Designing a minibinder against a MATH domain-containing protein from Pooideae

Target sequence: PFAFDSSPALVEFAMGNINSCWATHSQPPVSVTSSVCTTEATTAVHKFVVKNYSLLDGMGADKYVTSSKFRVGGYDWWIDLCPDGNSRAPGYVAAFLHLLGEAPPAGVTAKFTLSLLKQDGKVHRDSSPLIITRTFETKGSGWGNLMIIKKSKLRGDCFTIRCDLTVIETPIVQEMLPN

Starting binder sequence: MSKEKKKIALLVVGNPVEVELLKSNVRQAIDLLKSLKDENAEAYLDIRVKKENAKEHLKAIKEIEKENPDVKIKAEAEKDGDDYIIHIEITKKK

A model of the two together, with the target as the first chain:
């Protein structure tokens, strides 16, 4: 259902011709047109489970490990994790969402969050998730958070990067023809 | 907390981008930075551009900084083969 209710008064006109005289006697005819703007969105979650983090912690800054590819909104994505951080935020774990395939000329608009989950599935108290709305315009480009969590705050050797991703489609505008 | 700054980044790998796409990404980063509650948040962009166009891209970034008096933008070009990577840092002015 892409239509939205433009007027609640339309339900009140279920009566027959008794009250239709108000419209025909009191006012000249008015041409009314309308249009509907519909925007679709597709939402999905991807979980990237990282086991044996201690073996990755020494990889060096700006080195990545990559999740499996996942498809949302007709596009393929993956998560890049920097287990030993980005050089601009030493001591932190960084993560990025990447668009893999070709983007249309206007780009792909997406709203996403990269969250860090503990082994019990709950969001880590010391993590700083961000809600990011971006237009991905270049194949392979990524947007991310350099400071997902300070490495010293990680407990245990396993965590999950959870990506909540909503792909927002180009709005469709349709003329509503009166009958 | 004040020492727990939020840092966001855009990494553009692969093909060099034209100046209009660079401008779009810089403006999007500014908008995101302004939407964050952390007044000390920082945004970083690394954008590949063609060597011959690097000056044009740097000029465009300066023009965007003028359009946004509430931010400070640092930009520098780093040679990467036949291309440049423009390293951009955006912060809020005090």
């Amino acid at each position: 259902p892409f239509a939205f209710d433009s007027s609640p008064a339309l339900v009140e006109f279920a009566m027959g011709n008794i009250n239709s005289c108000w419209a025909t006697h009191s006012q000249p005819p008015v041409s009314v047109t309308s249009s509907v703007c519909t925007t679709e969105a597709t939402t999905a979650v991807h979980k990237f489970v990282v086991k044996n983090y201690s073996l990755l912690d020494g990889m060096g800054a700006d080195k990545y490990v990559t999740s499996s590819k996942f498809r949302v909104g007709g596009y393929d994505w993956w998560i890049d994790l920097c287990p030993d951080g980005n050089s601009r935020a030493p001591g932190y774990v960084a993560a990025f969402l990447h668009l893999l395939g070709e983007a249309p000329p206007a780009g792909v608009t997406a709203k996403f969050t990269l969250s860090l989950l503990k082994q019990d599935g709950k969001v880590h108290r010391d993590s700083s998730p961000l809600i990011i709305t971006r237009t991905f315009e270049t194949k392979g480009s990524g947007w991310g958070n350099l400071m997902i969590i300070k490495k010293s705050k990680l407990r245990g050797d396993c965590f999950t990067i959870r990506c909540d991703l909503t792909v927002i489609e180009t709005p469709i505008v349709q003329e509503m023809l009166p009958n | 907390m004040s020492k727990e700054k939020k840092k966001i980044a855009l990494l553009v790998v692969g093909n060099p981008v034209e100046v209009e796409l660079l401008k779009s990404n810089v403006r999007q980063a500014i908008d995101l930075l302004k939407s964050l509650k952390d007044e000390n948040a920082e945004a970083y962009l690394d954008i590949r551009v063609k060597k011959e166009n690097a000056k044009e891209h740097l000029k465009a970034i300066k023009e965007i900084e003028k359009e946004n008096p509430d931010v400070k933008i640092k930009a520098e070009a780093e040679k990467d083969g036949d291309d440049y990577i423009i390293h951009i840092e955006i912060t809020k002015k005090k």

Every structure and binding change described here is a computational prediction, not an experimental observation.

What does changing the binder's Glu4 to Ala, Leu10 to Arg, Leu32 to Phe and Asp46 to Thr do to the interaction? It is predicted to loosen it greatly, so the starting design remains the parent, the best design so far, on which each trial builds. In the parent, Glu4 hydrogen-bonds to target Tyr92, Asp46 forms a salt bridge with target Arg88, and Leu10 and Leu32 rest against target Trp143 and Arg134, respectively. The variant has no reliable pose, and any of the four replacements could be responsible.

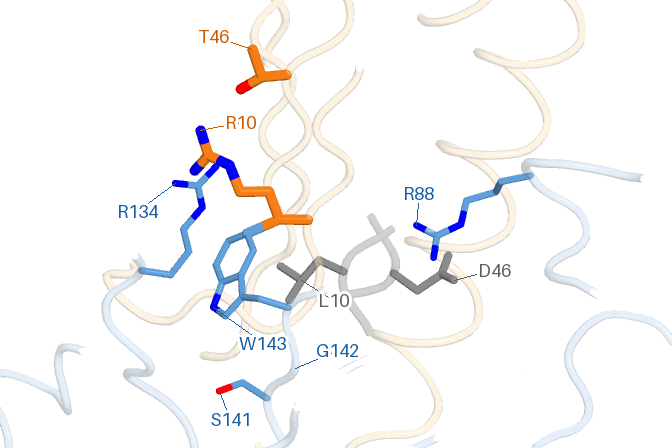
Leu10 to Arg and Asp46 to Thr near target Arg88 and Trp143, with old side chains in gray, new ones in orange and target residues in blue. Each close-up shows one of several predicted models, with close polar atoms joined by dashes; a bond that most other predictions lack is treated as absent in the text.

Is binding better after Lys5 to Leu and Leu45 to Trp? No, it is predicted to be much worse, and both are dropped. Lys5, in a loop, only brushes target Met147, while Leu45, in the second strand, grazes target Arg88 and Trp143. Such faint contacts do not explain why the variant cannot be placed with confidence.

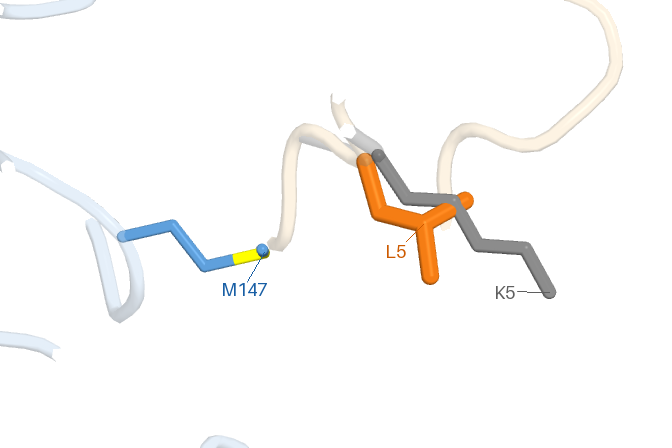
Lys5 to Leu, overlaid on the parent's pose beside target Met147.

Would you expect Leu32 to Arg to help the binder engage the target? No, it should hinder engagement severely, and the parent stays. Leu32 lies on the first helix against target Arg134. No dependable pose emerges, but a second positive charge beside that arginine, in place of a hydrophobic side chain, is a plausible cause.

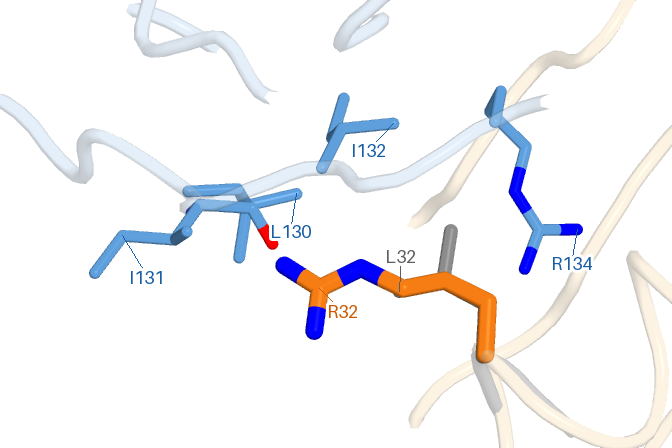
Leu32 to Arg, overlaid on the parent's pose near target Leu130, Ile132 and Arg134.

How do Lys7 to Glu and Ala9 to Tyr affect the interaction? It is predicted to hold about steady, and neither is kept. In the parent's first strand, Lys7 and Ala9 make backbone hydrogen bonds with target Leu146 and Gly144, respectively. Glu7 has no lasting contact, and Tyr9 lies against target Leu130 instead. The binder's Ile8 takes over the bond to target Leu146 and the packing on target Leu146 and Met147, which suggests that the strand slips by one residue and so compensates.

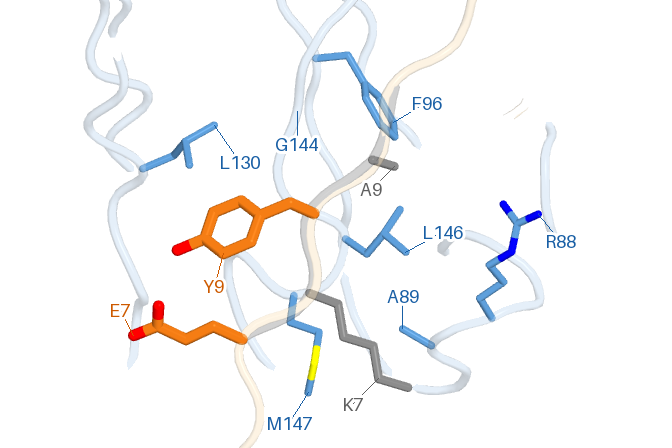
Lys7 to Glu and Ala9 to Tyr among target Leu130, Gly144, Leu146 and Met147.

Does binding improve with Glu4 to Asp and Leu10 to Lys? No, the prediction is worse, and the parent is unchanged. Asp is shorter than Glu and may not reach target Tyr92, while Lys puts a charge where Leu10 covered target Trp143. Without a trustworthy pose, either explanation remains possible.

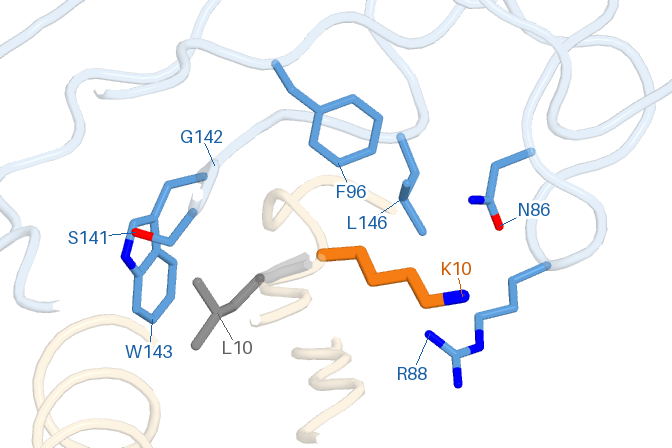
Leu10 to Lys, overlaid on the parent's pose near target Ser141, Gly142 and Trp143.

Should Ile8 to Phe, Ala9 to Phe, Val12 to Ile and Gln28 to Glu help engagement? No, they are expected to hinder it, and none goes forward. Ile8 is marginal to the interface, Ala9 pairs with target Gly144, and Val12 touches target Thr138. On the helix, Gln28 donates a hydrogen bond to the backbone of target Thr135, which a charged Glu side chain cannot do. That loss or the added strand bulk could matter, but the variant's placement is uncertain.

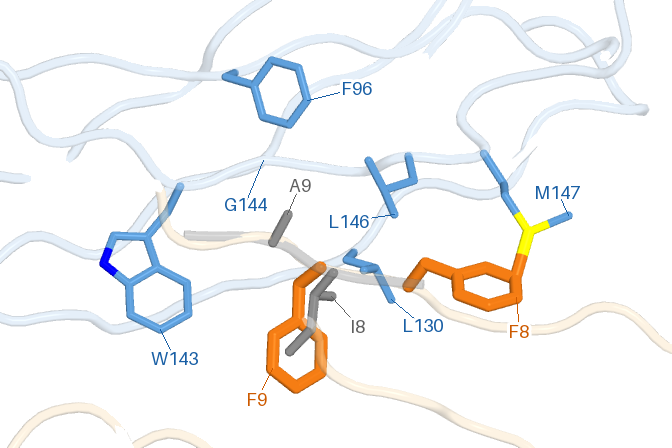
Ile8 to Phe and Ala9 to Phe near target Phe96, Leu130, Gly144 and Leu146.

What happens to the interaction with Lys5 to Tyr, Leu11 to Lys, Asn25 to Ala and Leu32 to Ile? It loosens in the prediction, so the parent stands. Lys5 and Asn25 hardly meet the target, whereas Leu11 lies on target Phe96 and pairs with target Gly142. Ile32 would change the shape presented to target Arg134. With no clear pose, the four effects cannot be separated.

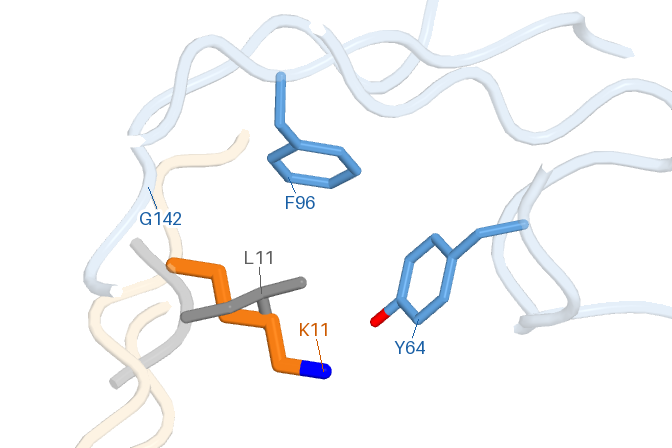
Leu11 to Lys, overlaid on the parent's pose near target Tyr64, Phe96 and Gly142.

Is binding better after Leu10 to Pro, Leu11 to Lys, Asn25 to His and Asn53 to Lys? No, it is computed to be far worse, and the set is discarded. Asn25 only skims the target, and Asn53, on the second helix, makes no regular contact. Proline lacks a backbone NH and distorts strands, so it may upset the pairing on either side of position 10. That is an inference, as the model finds no convincing pose.

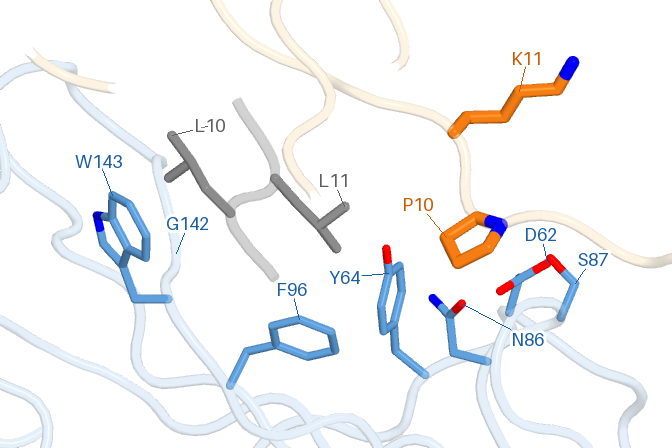
Leu10 to Pro and Leu11 to Lys, overlaid on the parent's pose near target Phe96, Gly142 and Trp143.

Would you expect Lys7 to Leu, Ala9 to Met, Leu10 to Phe and Leu11 to Lys to help? Yes, they should, and this variant becomes the parent. The backbone bonds to target Leu146, Gly144 and Gly142 all survive. Leu7 gives up a hydrogen bond to the backbone of target Arg88 but still covers target Leu146 and Met147. The longer Met9 reaches target Phe96, and Phe10 spans target Ser141 and Trp143. Lys11 still lies along target Phe96, adding contact with target His98 and a salt bridge to target Asp80. Fuller packing probably contributes, though no single replacement can take the credit. Lys11, present in two unfavorable trials, can evidently be accommodated.

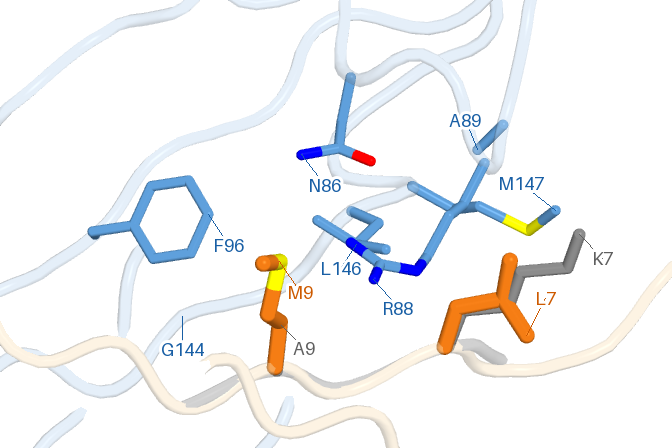
Lys7 to Leu and Ala9 to Met near target Phe96, Gly144, Leu146 and Met147.

What do Lys6 to Leu, Leu7 to Asn, Lys11 to Arg and Tyr44 to Phe do to the interaction? They are predicted to loosen it sharply and are set aside. Leu6 cannot repeat the hydrogen bond from Lys6 to target Ser128, and Asn7 offers less hydrophobic surface to target Leu146 and Met147. Arg11 keeps the charge near target Asp80 in a bulkier form, and Phe44 keeps the ring that met target Arg88. No reliable pose shows which change matters.

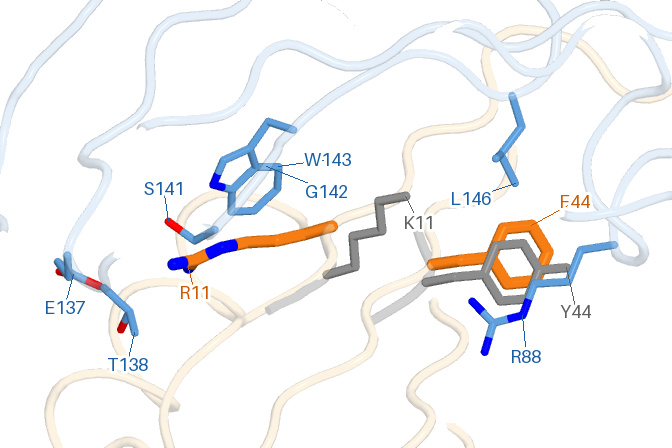
Lys11 to Arg and Tyr44 to Phe with target Arg88, Gly142, Trp143 and Leu146.

Is binding better after Ile8 to Val and Val12 to Asn? Yes, it is predicted to be much better, and both enter the parent. Position 8 only grazes target Leu130 and Gly144, before and after. Val12 made little contact in the parent, whereas Asn12 hydrogen-bonds to target Thr138 and rests on target Ser141. The binder's Leu21 also gains contact with target Thr138. A small amide suits this polar patch and seems the likelier contributor, although it is not tested alone.

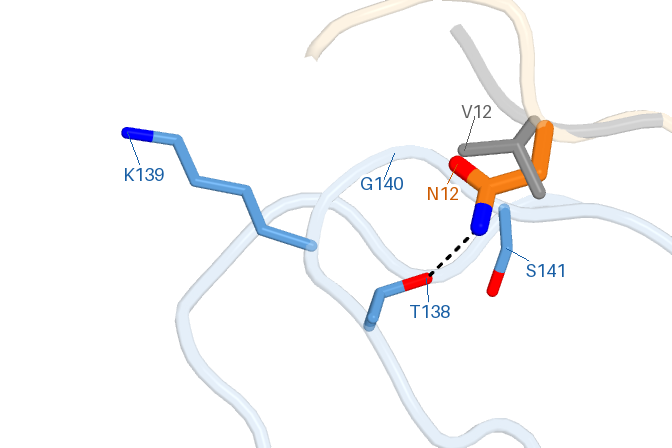
Val12 to Asn beside target Thr138, Lys139, Gly140 and Ser141.

Might Asn25 to Gln help the binder engage? Yes, it is expected to, and Gln25 joins the parent. This helix position actually loses its hydrogen bond to target Glu137, retaining only light contact nearby. Farther along, the binder's Leu32 gains packing on target Ile132. The helix may settle more favorably, but the local contacts do not account for the gain.

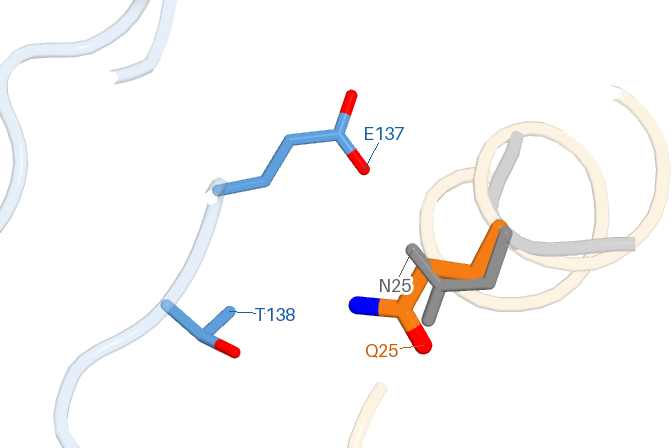
Asn25 to Gln beside target Glu137 and Thr138.

What does Tyr44 to Phe alone do to the interaction? Nothing notable is predicted, and the parent keeps Tyr44. Either ring lies against target Arg88 and Leu146 from the second strand, so the hydroxyl appears dispensable. This suggests that the earlier loss involving Phe44 came from the accompanying replacements.

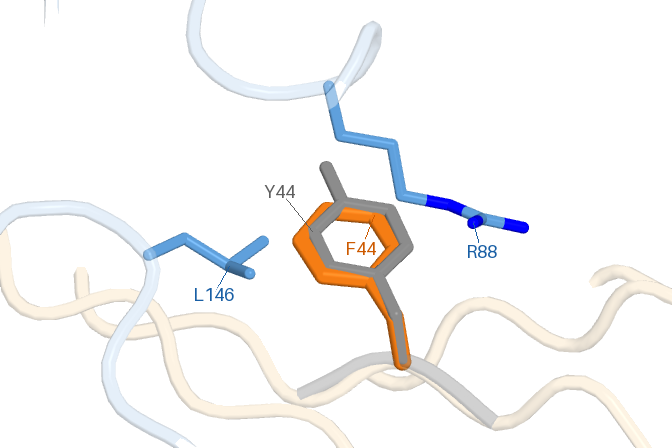
Tyr44 to Phe beside target Arg88 and Leu146.

Does binding improve after Asp31 to Glu and Leu36 to Ala? No, modelled binding is far worse, and neither is adopted. Asp31 only brushes target Arg134, and Glu preserves its charge. Leu36 packs against target Leu130, which Ala may be too short to reach. That lost hydrophobic contact is the more obvious suspect, though there is no firm pose to confirm it.

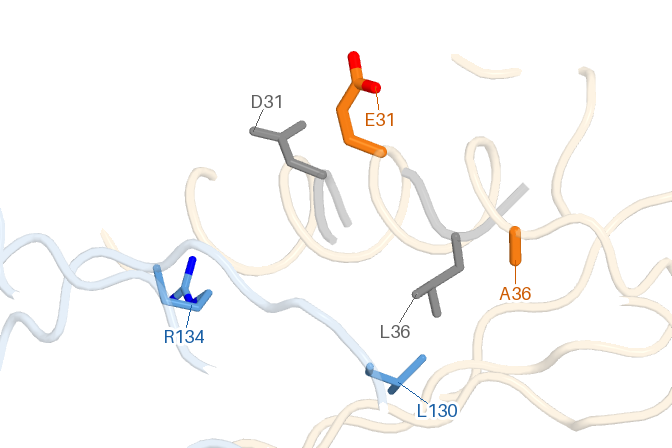
Asp31 to Glu and Leu36 to Ala near target Leu130 and Arg134.

Would you expect Leu7 to Lys and Asn12 to Ile to help engagement? No, they should hinder it greatly, and the parent is retained. Lys7 regains the hydrogen bond to the backbone of target Arg88 but loses contact with target Ala89. Ile12 still touches target Thr138 and Ser141, yet its side chain cannot hydrogen-bond. Despite a few new contacts elsewhere, the binder's Ala29 and Leu32 lose their hold on target Trp143, and Leu32 leaves target Ile132. The result fits a preference for Asn12 without isolating it.

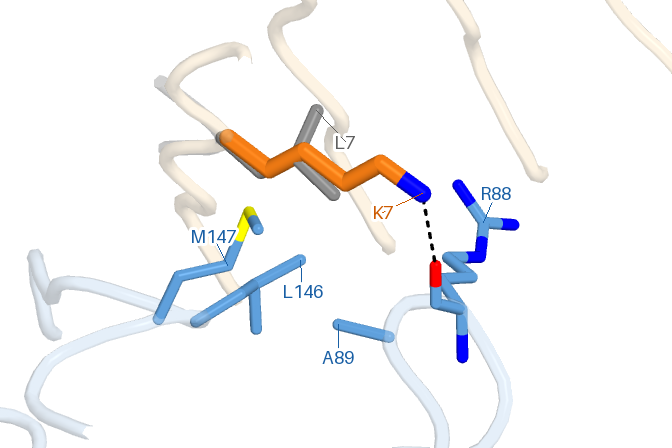
Leu7 to Lys near target Arg88, Ala89, Leu146 and Met147.

How does the interaction respond to Leu7 to Tyr, Met9 to Ser, Leu21 to Arg and Gln28 to Met? It is predicted to loosen considerably, and none is kept. Tyr7 brings a large ring toward target Leu146 and Met147, while Ser9 is probably too small to reach target Phe96. Arg21 replaces a leucine lying on target Glu137 and Thr138, and Met28 cannot supply the side-chain hydrogen bond to target Thr135. The pose is too uncertain to apportion the loss.

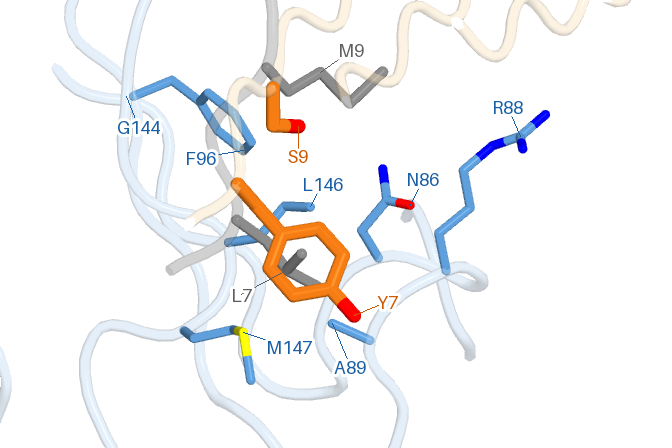
Leu7 to Tyr and Met9 to Ser near target Ala89, Phe96, Leu146 and Met147.

Which design comes out best? It is the one carrying Leu7, Val8, Met9, Phe10, Lys11, Asn12 and Gln25. Its interface is modelled with confidence, and its predicted binding is far better than the starting design's.

Final binder sequence: MSKEKKLVMFKNVGNPVEVELLKSQVRQAIDLLKSLKDENAEAYLDIRVKKENAKEHLKAIKEIEKENPDVKIKAEAEKDGDDYIIHIEITKKK

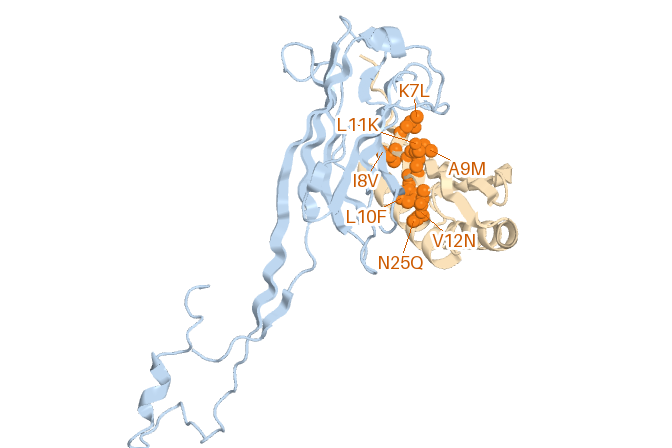
The whole final complex, with the target in pale blue, the binder in pale orange and side chains that differ from the start as orange spheres.

What does this target want from a binder? The predictions favor a strand whose positions 7, 9 and 11 pair through the backbone with target Leu146, Gly144 and Gly142. They favor hydrophobic side chains at 7, 9 and 10, covering target Met147, Leu146, Phe96 and Trp143, and a small polar Asn12 at target Thr138. Lys11 fits along target Phe96, although its salt bridge does not persist in the final model. These preferences come from grouped replacements.

On the helix, the predictions favor Gln25, with Ser24 and Gln28 hydrogen-bonding to target Glu137 and Thr135, and Leu32 and Leu36 covering target Ile132 and Leu130. The best design also keeps Glu4 at target Tyr92, and Asp46 and an aromatic ring at 44 against target Arg88. The clearest thing to avoid is Arg32. With less certainty, the predictions also disfavor a positive charge or proline at 10, Ile at 12, loss of the amide at 28 and a short side chain at 36.